Editing an antibody Fv against a DUF1844 protein

The target is a DUF1844 domain-containing protein from a Planctomycetota bacterium: MPEDAQAKAAPEKEPPAGEEEKEMSFEEAVETPEAKFTILVSSLATQVLVSLGQIENPLSKKKEVDLKSARFSIDLLQMLSDKTRGNLTDIEKRYLDGVLYRLRMGYVEASK

The starting Fv has a heavy chain (HC) and a light chain (LC): VH: EVQLVESGGGLVQPGGSLRLSCAASGFKIEDDDMVWVRQAPGKGLEWVAFIFPVGNLKYYADTMKGRFTISRDNSKNTLYLQMNSLRAEDTAVYYCTREYGPNPDESVWGQGTLVTVSS VL: DIQMTQSPSSLSASVGDRVTITCSASSSVSDVYWYQQKPGKSPKPWIYRTSNLASGVPSRFSGSGSGTDFTLTISSLQPEDFATYYCQHVSGSTWTFGQGTKVEIK

Backbone model:
Amino acid sequence: MPEDAQAKAAPEKEPPAGEEEKEMSFEEAVETPEAKFTILVSSLATQVLVSLGQIENPLSKKKEVDLKSARFSIDLLQMLSDKTRGNLTDIEKRYLDGVLYRLRMGYVEASK
Amino acid sequence: EVQLVESGGGLVQPGGSLRLSCAASGFKIEDDDMVWVRQAPGKGLEWVAFIFPVGNLKYYADTMKGRFTISRDNSKNTLYLQMNSLRAEDTAVYYCTREYGPNPDESVWGQGTLVTVSS
Amino acid sequence: DIQMTQSPSSLSASVGDRVTITCSASSSVSDVYWYQQKPGKSPKPWIYRTSNLASGVPSRFSGSGSGTDFTLTISSLQPEDFATYYCQHVSGSTWTFGQGTKVEIK
């Protein structure tokens, strides 16, 4: 059964620089970036920004304020802060604290 | 030893294009929100663009929409600003900076790069 | 959108003078930030969250205010304080700067 010899994983490796991002194999082309804490935080932060009307809602294509959803997503970030206490790098903690501060200020201002 | 160094400024004609670079050292730009701010000669500071660690999450000031693109290359630890359809009012020193959150001691600004849009 | 208006746009003062710069927001904001900028240099964070001095900022500087009206005060102006000062509002991911106040030697 020599079937797997023709489909070796070698062609799916990282491409040479500059030109190969689009010419990579399908598997390489859909390679996800390294999961990072700051990616999770920034994704939740975006949900808050949509709910604060600062960026367009991707479904409605409108900037709309939904304070209940904004509060919920801020509460998720706070829960993340609580659950990760003592386990974050200095960079991760700084980023999360900064995001929470900005989003809370945005929430207060949107509720006025 | 955290540093940001902008480059790529210069003289360009109206309607032209220019790409600015911001090389970071002492931290990874993939871990922070990055920002472009500009300052026209003799004028104040104006926010231009913001990019989140998730590289598809970007925002622009209304006056730049459709003409400017913020991006980054994490492998080169470098932030970019692609400027197209340049106008005289885009003449400015362009600064890159890192969002510092509640603690300004984490603040980092580059030295700026001058873009001049003139015939 | 929130707009930040500084007053005065410029001022001339002598060493030892008390200087006050104001920053007015178009609607109520929670906090403002202040930057100092000298000619040919990038801005430096100076006062954060209205009243807190950044590291290394002399105690002759103070910030105060709430709602729409905020101030930066220098109790006794020194030669190194001649610069342009900017207020800033940060809301979510949006940054809005005042137009600046230039402090010059008279």

Antibody residues carry HC or LC, and all others belong to the target. Numbering runs sequentially along each chain, not by an antibody scheme.

The site is mostly helical. It mixes positive K36, R94 and R102 and negative E109 with packing surfaces such as I39, I55, I91, Y95 and Y101. Every structure here, and every gain, loss or tie, is a computational estimate rather than a measurement.

1. Is HC D31Y likely to hurt the interaction? Result: Yes, predicted binding falls. In CDR-H1, the aspartate forms a salt bridge with K36 and rests against I91. Tyrosine gives up both for contact with A35, apparently a poor trade.

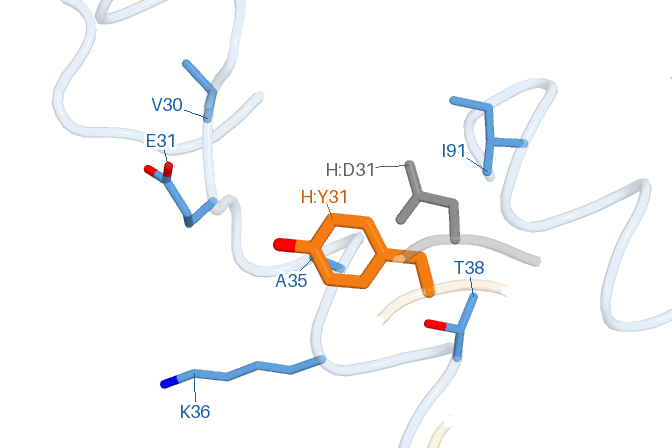
HC D31Y near A35, K36 and I91, with the old side chain gray, the new one orange and target residues blue. Dashes in these pictures mark polar contacts in a single prediction; a bond that most other predictions lack is treated as absent in the text.

2. If the parent sequence acquires HC D31S, which way does binding move? Result: Downward, in the prediction. Serine only grazes T38, losing K36 and I91, and the shifted pose drops two LC hydrogen bonds. A small neutral residue falls short as a large one does, suggesting that the charge matters.

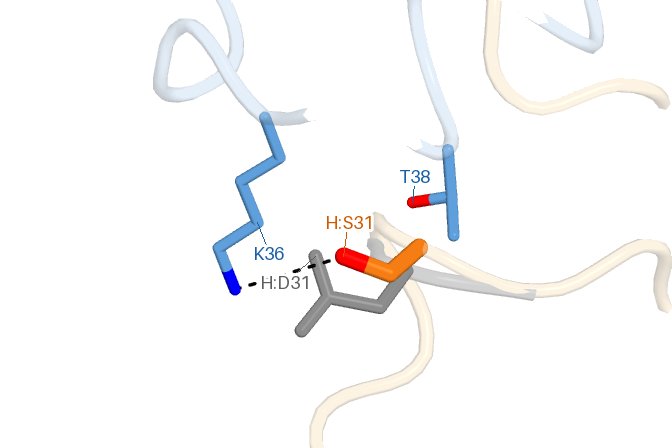
HC D31S near K36 and T38, with the old binder laid onto the new pose.

3. Would HC D31E/LC G92S disrupt binding? Result: Yes, predicted binding drops sharply. No reliable pose emerges, so the new contacts are unknown. Glutamate lengthens the side chain that pairs with K36, while serine replaces a CDR-L3 glycine whose backbone hydrogen-bonds to R102. Either could be responsible.

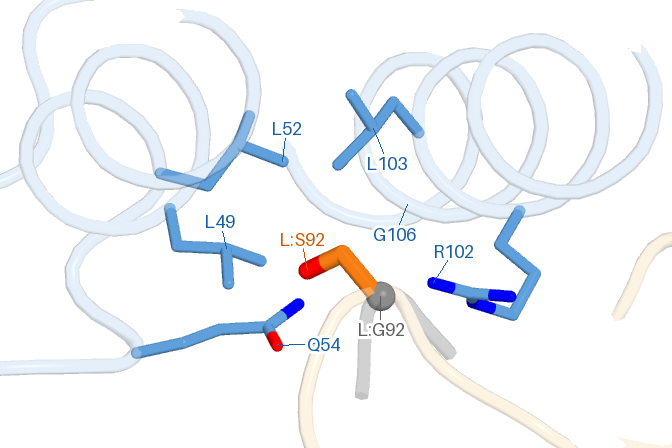
LC G92S near Q54, R102 and L103, laid onto the earlier pose.

4. Is HC V54K/L57G likely to weaken the interaction? Result: Yes, the computed loss is large. These CDR-H2 residues normally lie against I39 and T46, and the variant cannot be placed with confidence. Adding a charge and removing a hydrophobic side chain could each spoil that packing.

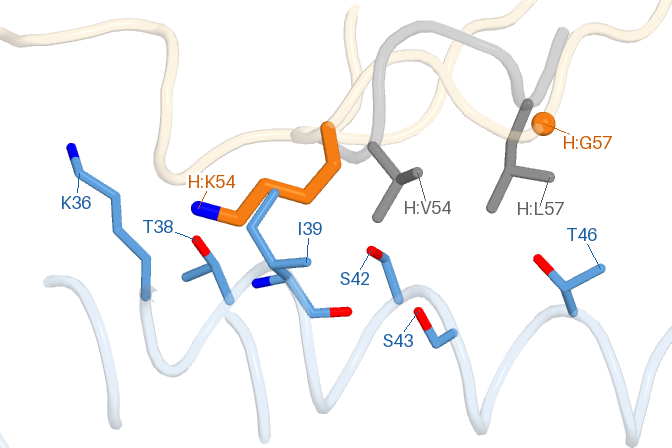
HC V54K/L57G near I39, S42 and T46, laid onto the earlier pose.

5. With HC F50D, where does binding go? Result: Probably nowhere; the prediction stays flat. Phenylalanine only brushes R102, and aspartate finds no lasting partner. Elsewhere, new contacts with S42 and R94 accompany a lost backbone hydrogen bond to R102. The edit is not kept.

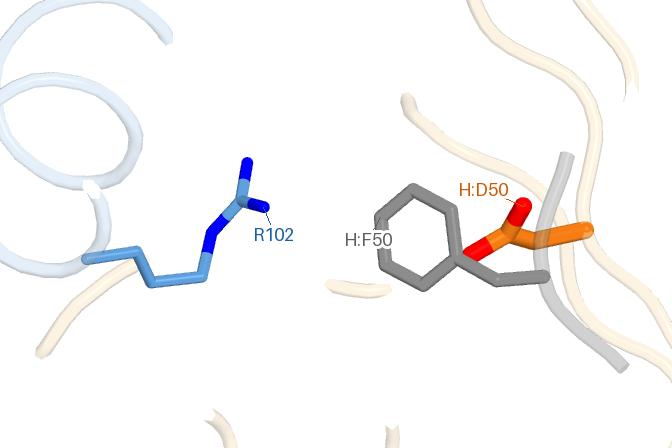
HC F50D beside R102.

6. Would HC P53K disrupt binding? Result: Yes, the predicted disruption is severe. Proline nestles against T38, S42 and Y95, whereas the lysine variant has no dependable pose. The compact ring may both fit this surface and hold CDR-H2 in shape.

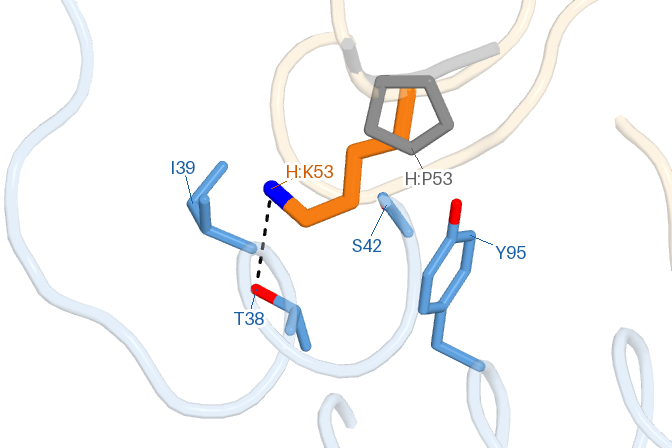
HC P53K among T38, I39, S42 and Y95.

7. Is LC G92N likely to hurt the interaction? Result: Yes, it is predicted to. Asparagine reaches L49, R102 and L103 but loses glycine's backbone hydrogen bonds to R102. The pose shifts, and neighbouring residues lose contacts with R102 and E109. The added side chain seems to unsettle CDR-L3.

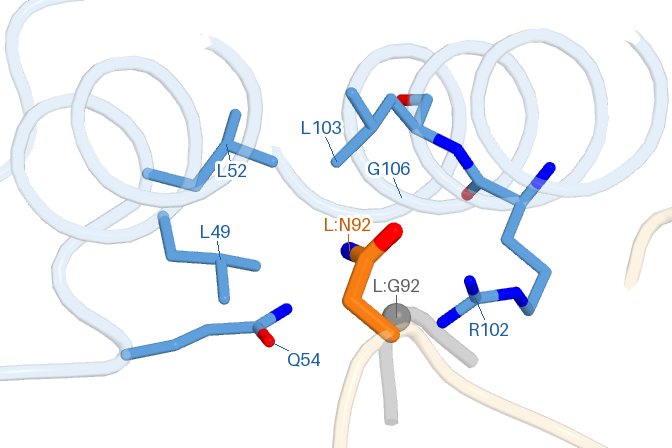
LC G92N near L49, R102 and L103, with the old binder laid onto the new pose.

8. If the parent sequence takes HC E99Y/LC S93Y, which way does binding move? Result: It is expected to stay level. HC Y99 touches R102 without the former salt bridge. LC Y93 keeps its backbone bond to Q54, adds packing with L49, R102 and L103, and hydrogen-bonds to R102. Other LC contacts disappear, so gains and losses may cancel. Neither edit is kept.

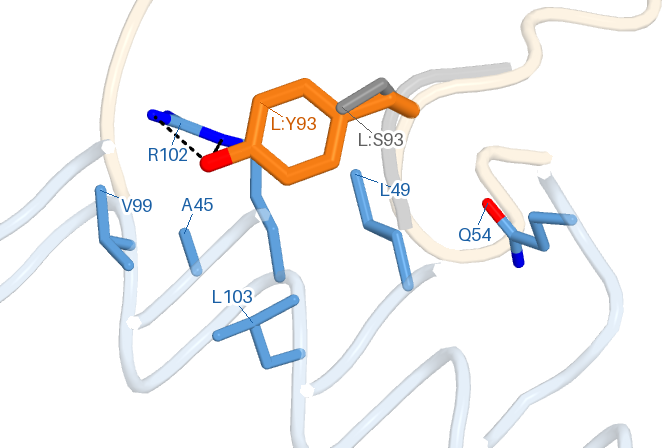
LC S93Y near L49, Q54, R102 and L103.

9. Would HC P53E/L57H disrupt binding? Result: Yes, modelled binding weakens. HC E53 pairs with K36 and hydrogen-bonds to T38 but leaves S42, while HC H57 adds a hydrogen bond to T46. Meanwhile HC E30 loses its own bridge to K36, so the new acid may merely displace an existing partner. The edits cannot be judged separately.

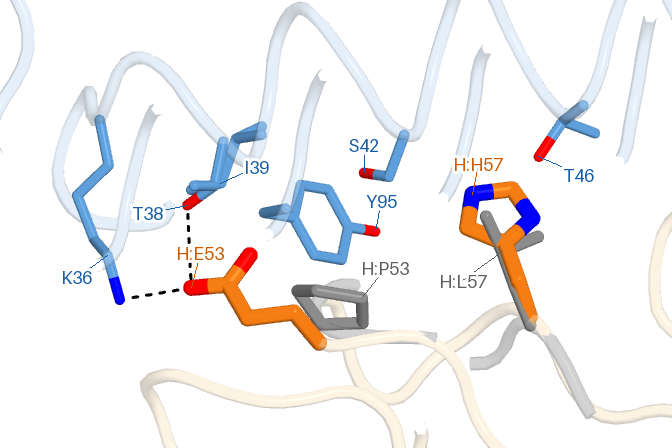
HC P53E/L57H near K36, T38, T46 and Y95.

10. Is HC Y100D/LC D31E likely to hurt the interaction? Result: No, it is predicted to help. In CDR-H3, a tyrosine with no steady partner becomes an aspartate bridging to R94. The longer LC E31 keeps the hydrogen bond to Y101 and adds packing against Y101 and M105. The pose shifts and some CDR-L3 contacts go. Either edit could explain the gain, and both join the parent sequence.

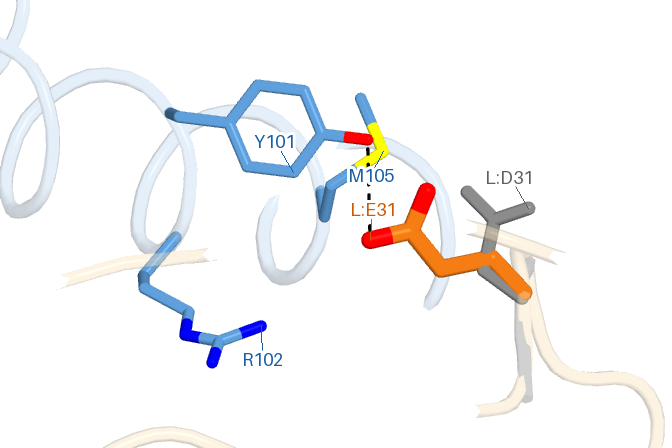
LC D31E near Y101, R102 and M105, with the old binder laid onto the new pose.

11. With HC P102V/LC S30D, where does binding go? Result: Downward, by the computed estimate. Valine preserves proline's contact with Y101. In CDR-L1, however, serine's hydrogen bonds to E109 give way to two neighbouring negative charges, and LC H89 loses its bond to E109 too. Repulsion is a plausible cause, though valine may contribute.

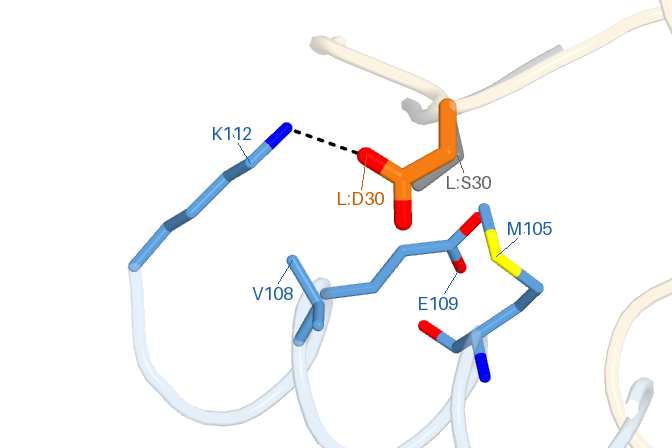
LC S30D near M105, E109 and K112.

12. Would HC D33W/D100S disrupt binding? Result: Yes, a large drop is predicted. Tryptophan spreads across Y95, V99 and R102 but forfeits the hydrogen bond to Y95, while serine abandons the R94 salt bridge. In the shifted pose, HC D31 also loses its bridge to K36. Extra packing apparently cannot replace these polar contacts.

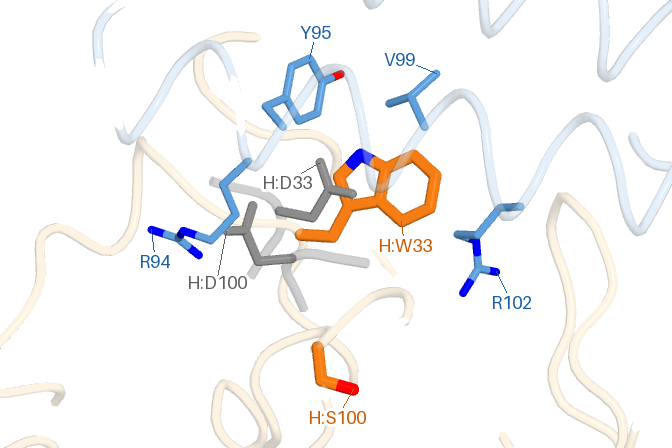
HC D33W/D100S near R94, Y95, V99 and R102.

13. Is HC D31Y likely to hurt the current parent sequence? Result: Yes, predicted binding again falls. This time tyrosine lies against both K36 and I91 but cannot form the salt bridge. That strengthens the case for a negative charge here.

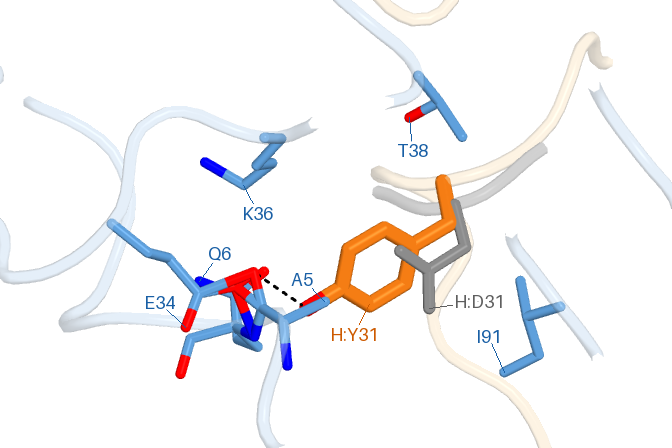
HC D31Y near E34, K36, T38 and I91.

14. If the parent sequence acquires HC E30D/N56S, which way does binding move? Result: Upward, in the prediction. The shorter HC D30 still touches K36, without the salt bridge, and in this model avoids negative E34. HC position 56 has no steady contact before or after. The pose shifts and HC D31 gains a hydrogen bond and packing with T38, so the benefit may be indirect. Both edits carry forward.

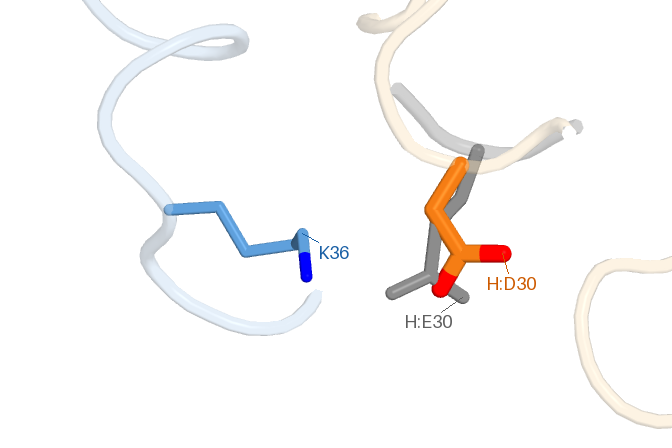
HC E30D beside K36.

15. Would LC S93P disrupt binding? Result: No, it greatly enhances predicted binding. Serine only skims L49 and I55, whereas proline settles against I55. HC P102 also gains contact with G98 and R102, and LC S30 bonds to the M105 backbone. Proline probably offers a better hydrophobic fit and may stiffen CDR-L3. The edit is kept.

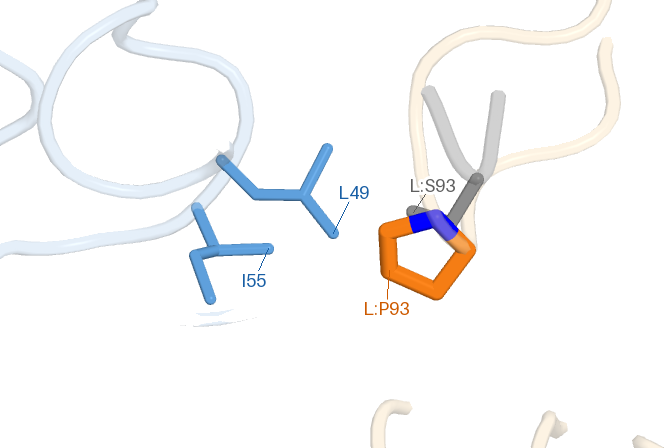
LC S93P beside L49 and I55.

16. Is HC P53K/LC S30N likely to hurt the interaction? Result: Yes, the model expects weaker binding. Lysine is accommodated this time, keeping proline's partners, adding I39 and hydrogen-bonding to Y95. Asparagine gains V108 and K112 but loses a hydrogen bond to E109. As the pose shifts, HC D30 leaves K36 and HC D31 leaves T38. Losing proline's shape is one possible cause.

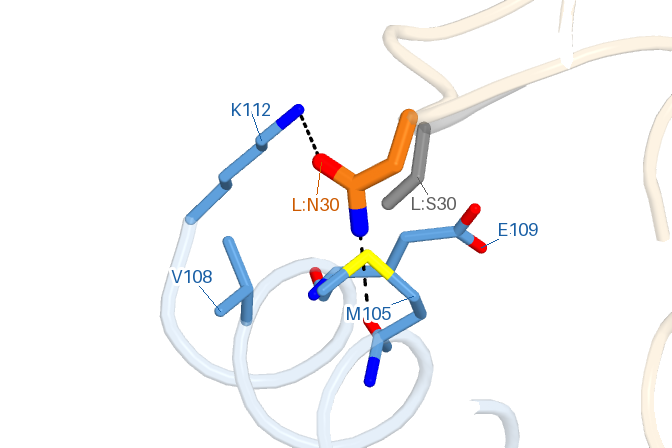
LC S30N near M105, V108, E109 and K112.

17. With LC H89R, where does binding go? Result: Probably nowhere; the estimate stays flat. Arginine replaces histidine's hydrogen bond and packing at E109 with a salt bridge. The shifted pose gains contacts at HC D30 and loses some at HC D31 and LC S30, perhaps an even exchange. The parent sequence stands.

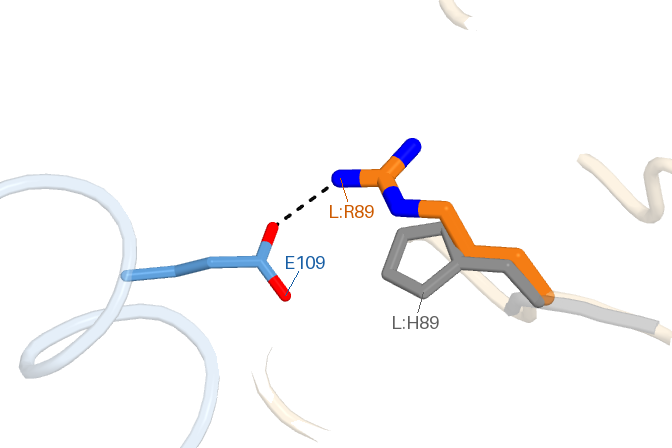
LC H89R beside E109.

The best design combines HC E30D/N56S/Y100D with LC D31E/S93P. It has a confidently modelled interface and is predicted to bind far better than the start: VH: EVQLVESGGGLVQPGGSLRLSCAASGFKIDDDDMVWVRQAPGKGLEWVAFIFPVGSLKYYADTMKGRFTISRDNSKNTLYLQMNSLRAEDTAVYYCTREDGPNPDESVWGQGTLVTVSS VL: DIQMTQSPSSLSASVGDRVTITCSASSSVSEVYWYQQKPGKSPKPWIYRTSNLASGVPSRFSGSGSGTDFTLTISSLQPEDFATYYCQHVSGPTWTFGQGTKVEIK

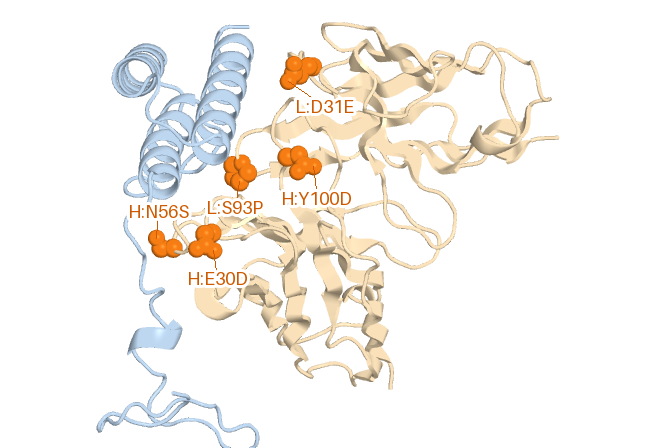
The final complex, with the target pale blue, the binder pale orange and the side chains that differ from the start as orange spheres.

So what does this target want? The predictions favor acidic side chains facing its positive residues: HC D31 at K36, HC D32 at R94 and HC E99 at R102. The evidence is strongest for HC D31, where neutral replacements alone lower predicted binding. HC D100 arrives in a favorable pair, but its bridge to R94 does not persist in the final model.

They also favor compact, nonpolar packing. LC P93 against I55 is the only gain traced to a single edit. HC P53 fits against T38, S42 and Y95, with HC V54 and HC L57 covering I39 and T46 nearby. Hydrogen-bonding side chains complete the interface: HC D33 at Y95, LC E31 at Y101, and LC S30 and LC H89 at E109.

The predictions discourage charged replacements for HC P53 and adding a side chain at LC G92. Paired edits also warn, less conclusively, against an acid beside E109, bulk at HC position 33 and stripping hydrophobic contacts from CDR-H2. Extra contacts at an edited residue are not enough, since several variants gain them, lose others elsewhere and are predicted to bind less well.